User: The target is a putative PIN family toxin component of a toxin-antitoxin system from Ekhidna sp.

Target sequence: MRVFTDTNFLLSALITDGFSQRVFEEILEQHEPVYSMRVRDELIRKLKTKFQVPNDRIHILLYRIKTYGLVADAEKVKYKLRDANDEIILATAISEKAEVIVTGDKDLLSMNDSISEIEILTPRQFWEKYHEP

Starting nanobody, numbered sequentially: QVQLQESGGGLVQPGGSLRLSCAASGLTFNVVQFSWYRQAPGKERELVATTTRIFSVTQYADSVKGRFTISRDNAKNTVSLQMNSLKPEDTAVYYCNLAFFDDGDELEYWGQGTQVTVSS

Here is the predicted structure of the unmutated complex.
């Protein structure tokens, strides 16, 4: 599957050793991961400013996602959400033909039952639905 | 429900020492980042010290470097701040802050604060 992942999923996968890391490894091995320039820029900014990761260490983390499909952000949004950033993320994932967004963002998750173009799942929901034993 | 409990505040003379502790309860997740902030009367809350689990990153405000030491116990979900060579300008309410991830969502919690007073 073509899987779009957001900033907080990538942060949780890259800087923790928990369940999100396991889901991330499954996506890399069994699926076609994609993210946008907006997500990449936000990831780097949060690693640097929130989590105070040194630049040389940021490069190590980014190397783990070097095979990710990097896509341009959508220019037009279709669905309204509380946060304009989330509107662009959703529009980008749809326009890039992702089959699923893996996210912990409650505003994005709230759209899952309202739209038909894409599934929006938590890391655990994605694992339970698509991980083969 | 996540709960933070600070302890170890109090009144101390200039040059003295205190050790603050913060224990997190109600967590089923590993804490990614512990931080100590402080707020003096009439001032904005400022970062004092932070420790991030990835790469064992530790940072301090310039005003406390060499005097304060942050440490964490991941097994107990506890963070401590050893404060040595205390000065009157260290007088503030000290707040514990933690960040963690829950199923792809970033969550952040604050303690209620503990008073530190350094006075002659």
């Amino acid at each position: 599957m073509r899987v779009f992942t957001d900033t907080n999923f990538l942060l949780s996968a890259l800087i923790t050793d928990g369940f999100s890391q396991r889901v991330f490894e499954e996506i890399l091995e069994q699926h076609e991961p994609v993210y946008s320039m907006r997500v990449r820029d936000e990831l780097i900014r949060k690693l640097k400013t929130k989590f105070q990761v040194p630049n040389d260490r940021i490069h190590i983390l980014l190397y783990r996602i070097k095979t990710y499909g990097l896509v341009a952000d959508a220019e037009k949004v279709k669905y309204k959400l509380r946060d304009a950033n989330d509107e662009i993320i959703l529009a980008t994932a749809i326009s890039e033909k992702a089959e699923v967004i893996v996210t912990g963002d409650k505003d994005l998750l709230s759209m899952n039952d309202s739209i038909s173009e894409i599934e929006i799942l938590t890391p655990r929901q994605f694992w339970e639905k698509y991980h083969e034993p | 429900q996540v709960q933070l409990q600070e302890s170890g505040g109090g009144l101390v003379q200039p040059g003295g020492s205190l050790r603050l502790s913060c224990a997190a309860s109600g967590l089923t997740f590993n804490v990614v980042q512990f931080s100590w902030y402080r707020q003096a009367p009439g001032k904005e809350r400022e970062l004092v010290a932070t420790t991030t689990r990835i790469f064992s990153v530790t940072q301090y405000a310039d005003s406390v470097k060499g005097r304060f030491t942050i440490s964490r116990d991941n097994a107990k979900n506890t963070v401590s701040l050893q404060m040595n060579s205390l000065k009157p300008e260290d007088t503030a309410v000290y707040y514990c802050n933690l960040a963690f991830f829950d199923d792809g969502d970033e969550l952040e919690y604050w303690g209620q604060g503990t008073q530190v007073t350094v006075s002659s």

All structures and binding effects here are computed, so however plausible, they remain unmeasured.

In the binder, Q33 and T52 hydrogen-bond to target backbone, F55 contacts target V53, R57 and L61, and E108 pairs with target K50. Do Q33W, T52A, F55W and E108Q do anything to predicted binding?

Expert: Yes, they weaken it greatly. Both backbone bonds vanish, W55 shifts to target I15 and V53, and the salt bridge becomes a hydrogen bond. These losses probably add up.

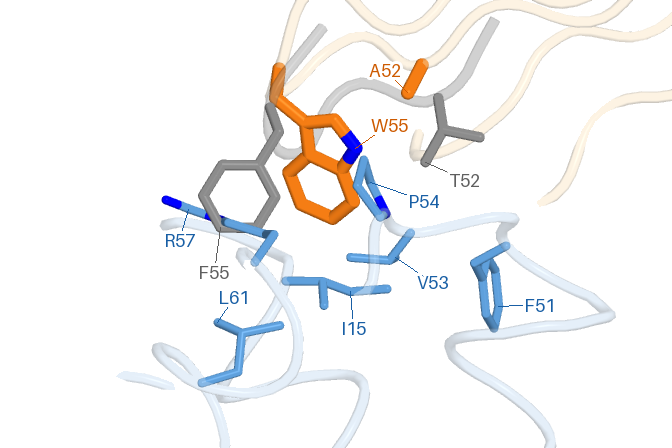
F55W and T52A near target F51 and L61, with old side chains gray, new ones orange and target residues blue. The close-ups each come from a single predicted structure, whose polar contacts are dashed; some don't hold up in repeat predictions, and the text doesn't count them.

User: Binder V57 touches target Q52, and binder G104 skims target F9 and S12. Might F55E, V57N and G104I be expected to bind more poorly?

Expert: Yes, far more poorly. No reliable pose emerges, so contacts cannot explain it, though glutamate may suit F55's partly hydrophobic site badly.

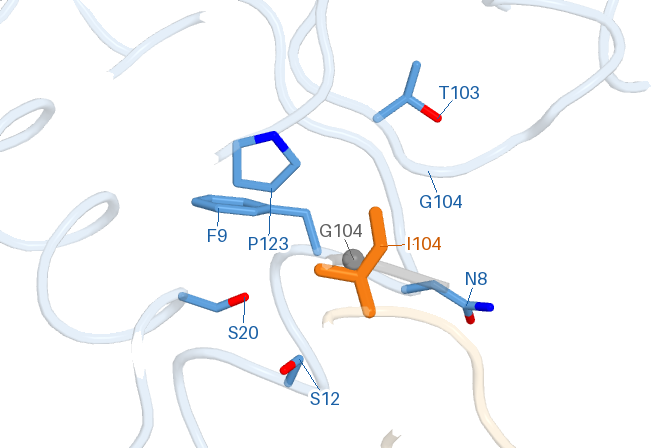
G104I near target F9, S12 and P123.

User: Binder V32 and F101 both contact target I15 and F51, and R53 pairs with target D17. Hypothetically, would V32P, R53K, V57Y and F101L make binding worse or better?

Expert: Much worse, by prediction. The placement is too uncertain to blame any one substitution.

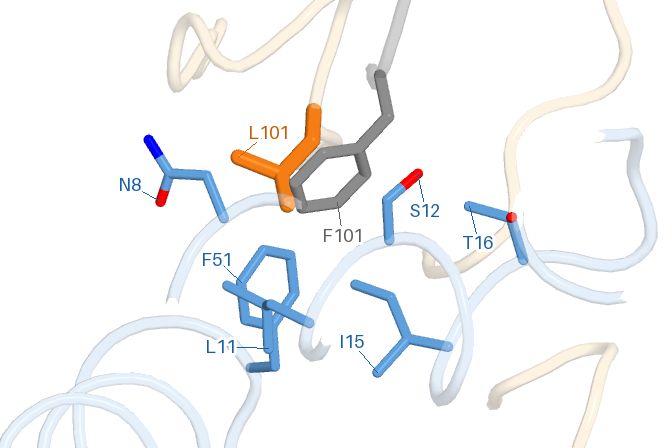
F101L near target L11, I15 and F51.

User: Binder N30 grazes target D17, A99 grazes target K50, and D105 touches target G104. Do N30D, V32A, A99V and D105A change predicted binding?

Expert: Yes, they strengthen it, making this mutant the incumbent. V99 rests against target K50 and F51, and A105 keeps its contact. That added packing may outweigh A32's looser fit, D30's like charge near target D17 and the loss of E108's salt bridge.

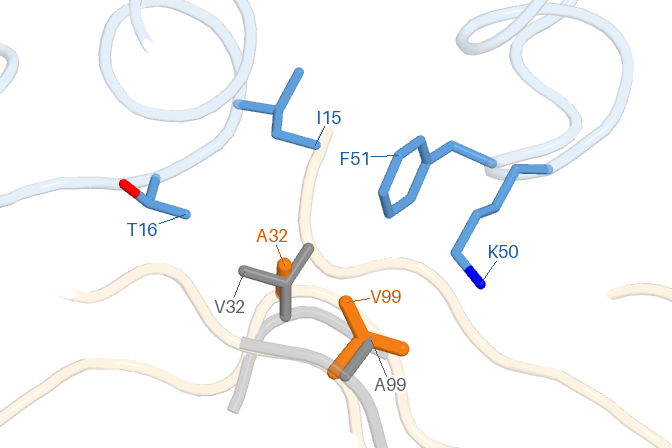
V32A and A99V near target I15, K50 and F51.

User: Binder E106 pairs with target K46 and K50. Might V99I, F101T, G104R and E106Q be expected to bind more poorly?

Expert: Yes, far more poorly, with no trustworthy pose. Removing both an aromatic ring and a paired charge could be responsible.

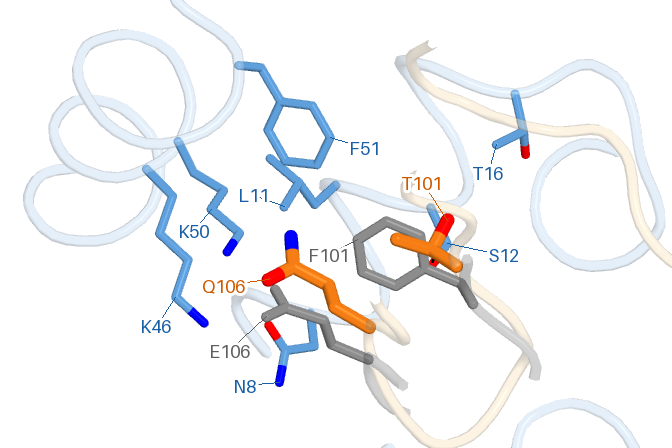
F101T and E106Q near target L11, K46 and F51.

User: Binder I54 touches target I15, T52 target F51, and V57 target Q52. Would T52L, I54R and V57L be worse or better?

Expert: Better in the prediction, giving a new incumbent. L52 stays on target F51 without the hydrogen bond, R54 keeps I15 while nearing positive R64, and L57 reaches V53 and P54. Binder L47 and T50 meet target Q52, and E108 regains its salt bridge. Wider coverage of this target loop probably helps.

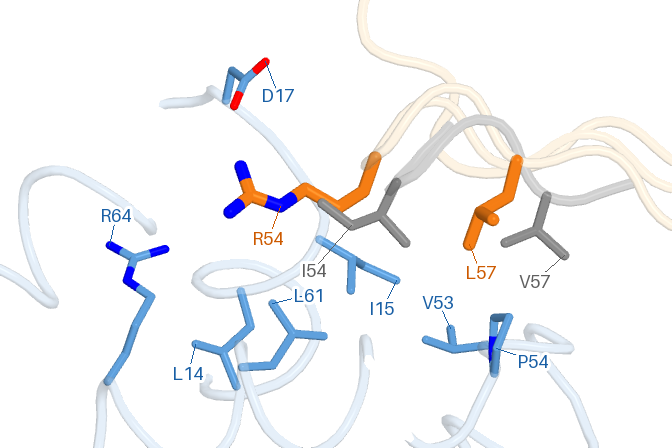
I54R and V57L near target I15, V53 and P54.

User: Binder R54 sits on target I15, F55 lies along target R57, I60 and L61, and L107 has no lasting contact. Do R54K, F55Y and L107Y affect predicted binding?

Expert: Yes, they strengthen it, and all three carry forward. K54 pairs with target D17 and bonds to T16's backbone, while Y55 bonds to L14's backbone. Y107 only brushes target K106, and L52 moves from target F51 to I15. The new polar bonds are the likeliest benefit.

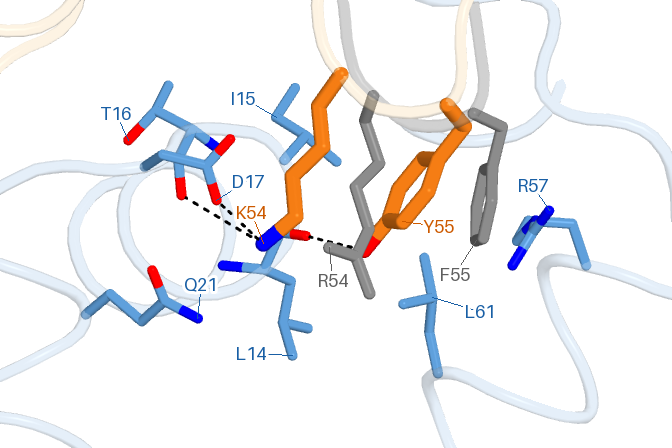
R54K and F55Y near target L14, T16 and D17.

User: Starting from those contacts, might Y55R, G104K and Y107V be expected to bind more poorly?

Expert: Yes, far more poorly, and no dependable pose results. Arginine at 55 could be repelled by target R57, but that is conjecture.

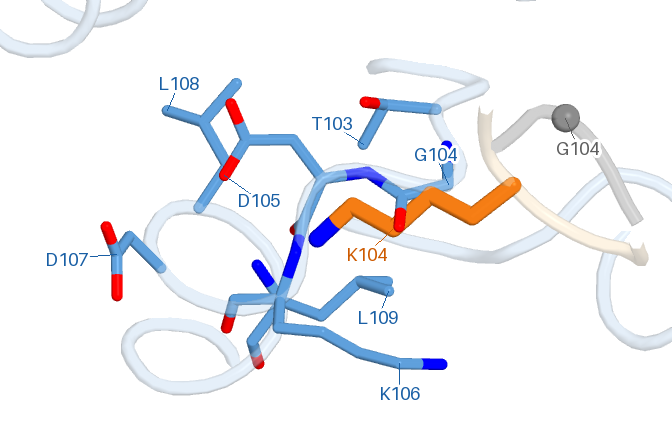
G104K, overlaid on the incumbent's pose, near target G104 and K106.

User: Binder K54 and E106 form salt bridges, and L57 covers target V53 and P54. Hypothetically, would K54P, L57I and E106I be worse or better?

Expert: Predictably similar packing at 57 notwithstanding, the mutant is computed to bind worse. P54 and I106 still touch the target but cannot pair with its D17, K46 or K50, suggesting that packing does not replace those charges.

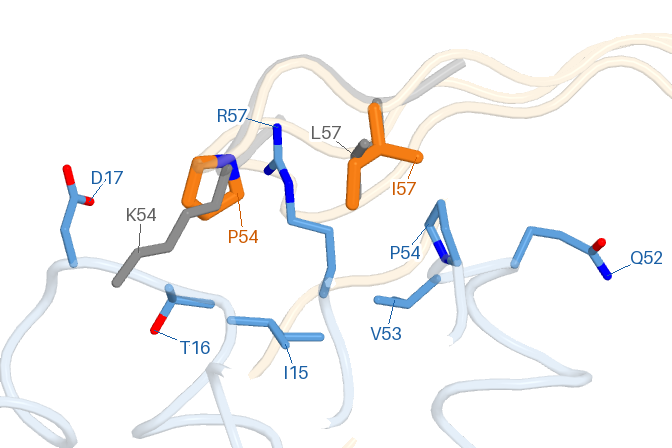
K54P and L57I near target D17, V53 and P54.

User: Binder L52 touches target I15, V99 target F51, and A105 target G104. Do L52V, V99A, A105Q and E106W alter predicted binding?

Expert: Yes, they weaken it. Q105 bonds to target G104's backbone, and W106 spreads from target N8 to T16 and onto F51. However, 106 loses its salt bridges, A99 leaves F51, and binder F101 loses target L11 and I15. The tryptophan may compete for F101's site.

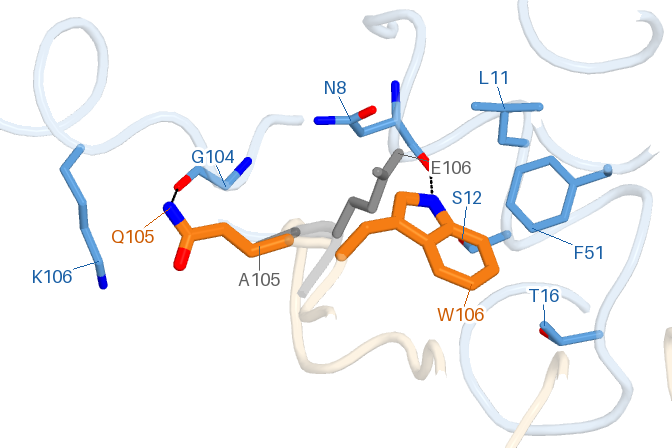
E106W and A105Q near target N8, F51 and G104.

User: Binder Y55 bonds to target L14, while E106 pairs with two lysines. Might Y55L, A105R and E106L be expected to bind more poorly?

Expert: Yes, poorer binding is expected. L55 contacts target V53 and L61 and makes a backbone bond to R57, but loses L14. R105 reaches target K106, and L106 merely touches K50. The missing hydroxyl and charge pairs plausibly hurt.

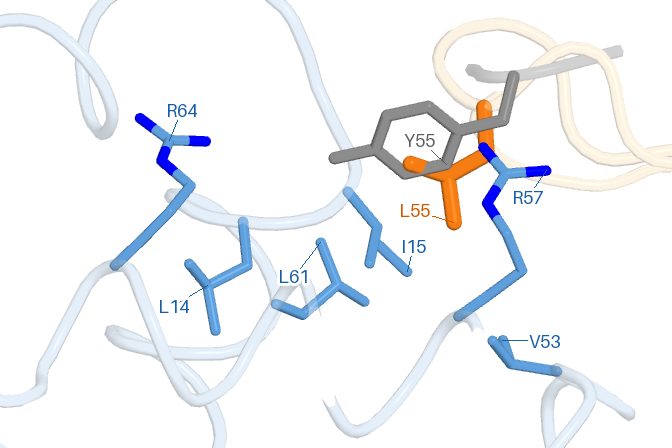
Y55L near target L14, R57 and L61.

User: Binder D103 hydrogen-bonds to target T122 and the backbone of R124. Would V99T, D103G and G104R be worse or better?

Expert: Far worse, as modelled. T99 bonds to target K50, G103 bonds through its backbone to S20, and R104 touches G104 and P123. These apparently cannot make up for the aspartate's hold.

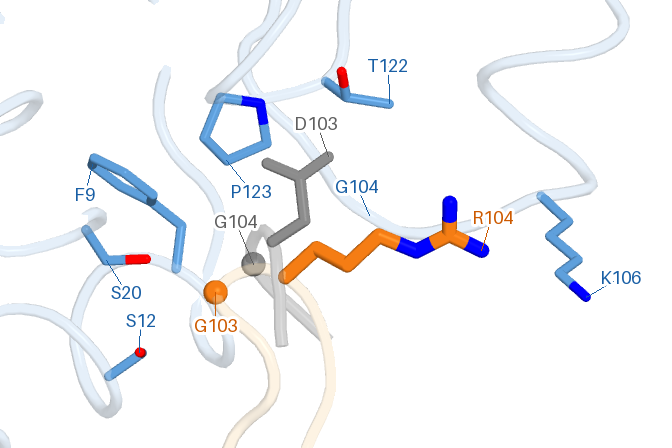
G104R and D103G near target S20, T122 and P123.

User: Binder Q59 touches target Q52, V99 target F51, and A105 target G104. Do Q59L, V99P and A105F change predicted binding?

Expert: Yes, they weaken it sharply. Each keeps its partner, yet binder Q33 loses its bond to target K50, and T50 and L52 lose contacts. Proline might distort the base of CDR3, though the cause is unclear.

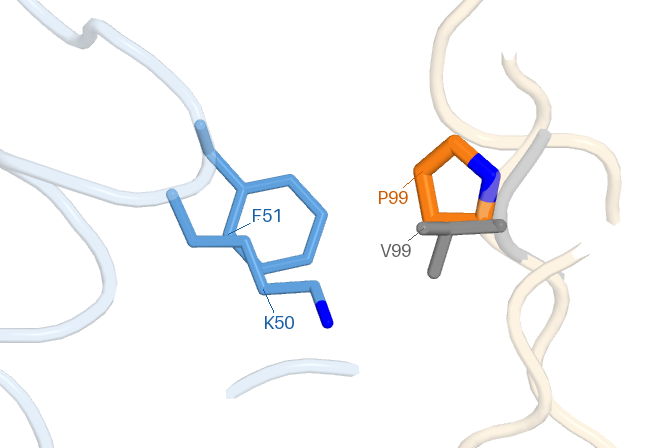
V99P near target K50 and F51.

User: Binder F101 spans target L11, S12, I15, T16 and F51. Might K54G, Y55K, F101L and Y107N be expected to bind more poorly?

Expert: Yes, far more poorly. G54 and K55 hardly reach the target, L101 loses T16 and F51, and N107 has no stable partner. Several anchors seem to loosen together.

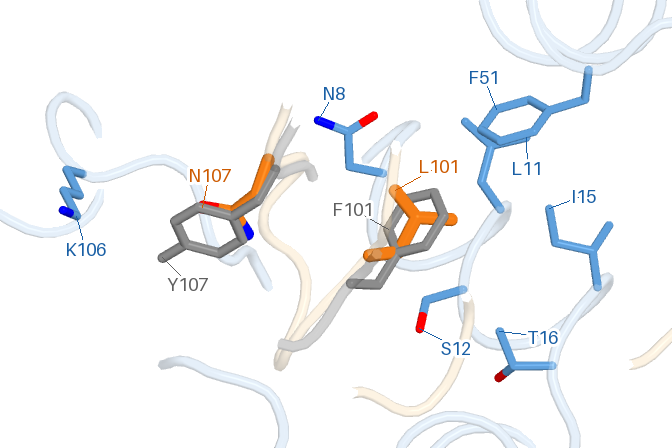
F101L and Y107N near target I15, F51 and K106.

User: Binder V99 and F101 share target F51, and Y107 brushes target K106. Hypothetically, would V99L, F101L and Y107R be worse or better?

Expert: Much worse, by prediction. L99 contacts target K50 and F51, but L101 again misses F51 and R107 finds no partner. Binder D103 loses packing and E108 its salt bridge, suggesting that CDR3 seats less well.

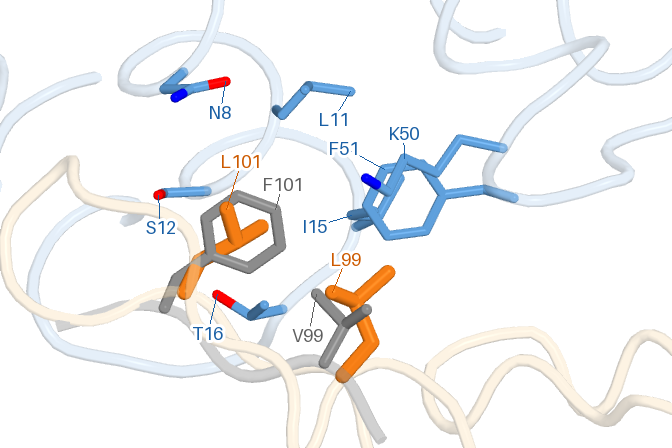
F101L and V99L near target I15, K50 and F51.

User: Binder L52, Y55 and L57 touch target I15, L61 and P54, respectively. Do L52F, Y55L and L57V affect predicted binding?

Expert: Yes, they weaken it. F52 contacts target F51 and V53, L55 loses the L14 bond, and V57 touches P54 and R57. Binder Q33's backbone bond to the target and K54's salt bridge also disappear, perhaps because CDR2 shifts.

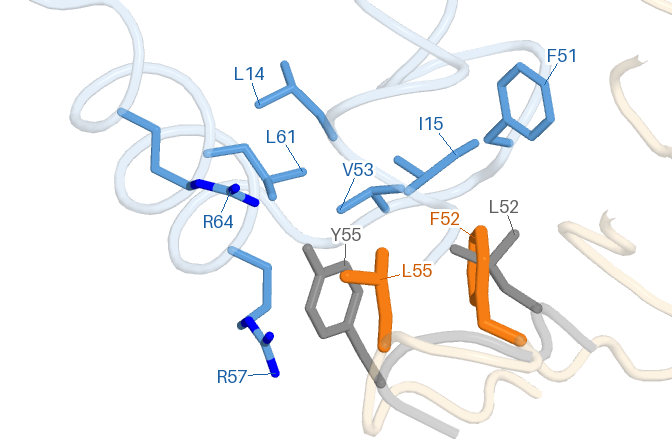
Y55L and L52F near target L14, F51 and V53.

User: Binder Y55 bonds to target L14, while G104 and Y107 touch only lightly. Might Y55F, G104D and Y107R be expected to bind more poorly?

Expert: Yes, poorer binding is expected. F55 keeps target R57 and L61 without the L14 bond, D104 makes only glancing contact, and R107 nears positive target K106. Binder K54 and D103 each lose a hydrogen bond, so the hydroxyl may be only part of the explanation.

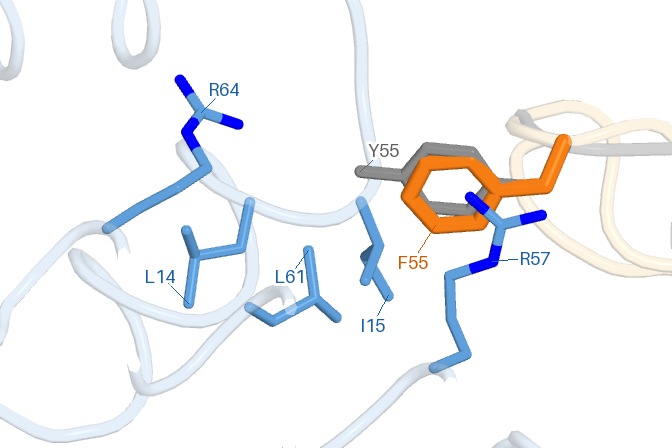
Y55F near target L14, R57 and L61.

User: Which design leads overall, and what does this target want?

Expert: The incumbent carries N30D, V32A, T52L, I54K, F55Y, V57L, A99V, D105A and L107Y, and is predicted to bind far better than the start, with a confidently modelled interface.

Its sequence: QVQLQESGGGLVQPGGSLRLSCAASGLTFDVAQFSWYRQAPGKERELVATTLRKYSLTQYADSVKGRFTISRDNAKNTVSLQMNSLKPEDTAVYYCNLVFFDDGAEYEYWGQGTQVTVSS

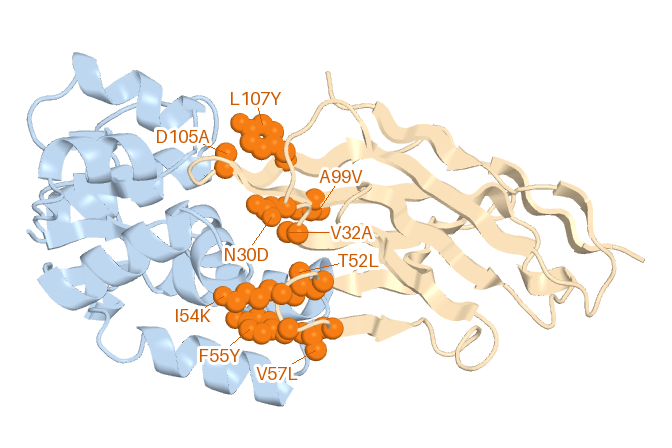
The final complex, with the target pale blue, the binder pale orange and changed side chains as orange spheres.

The predictions favor hydrophobic cover over target L11, I15 and F51 from binder F101, V99 and L52, with L57 on target V53 and P54. They also favor polar anchors: binder Q33 to target K50's backbone, K54 to D17, Y55 to L14's backbone, D103 to T122 and R124, and E106 and E108 to the K46 and K50 pair.

They argue against shrinking F101, replacing Y55, neutralizing E106 or enlarging binder G104. Because substitutions always came in groups, each preference is an inference.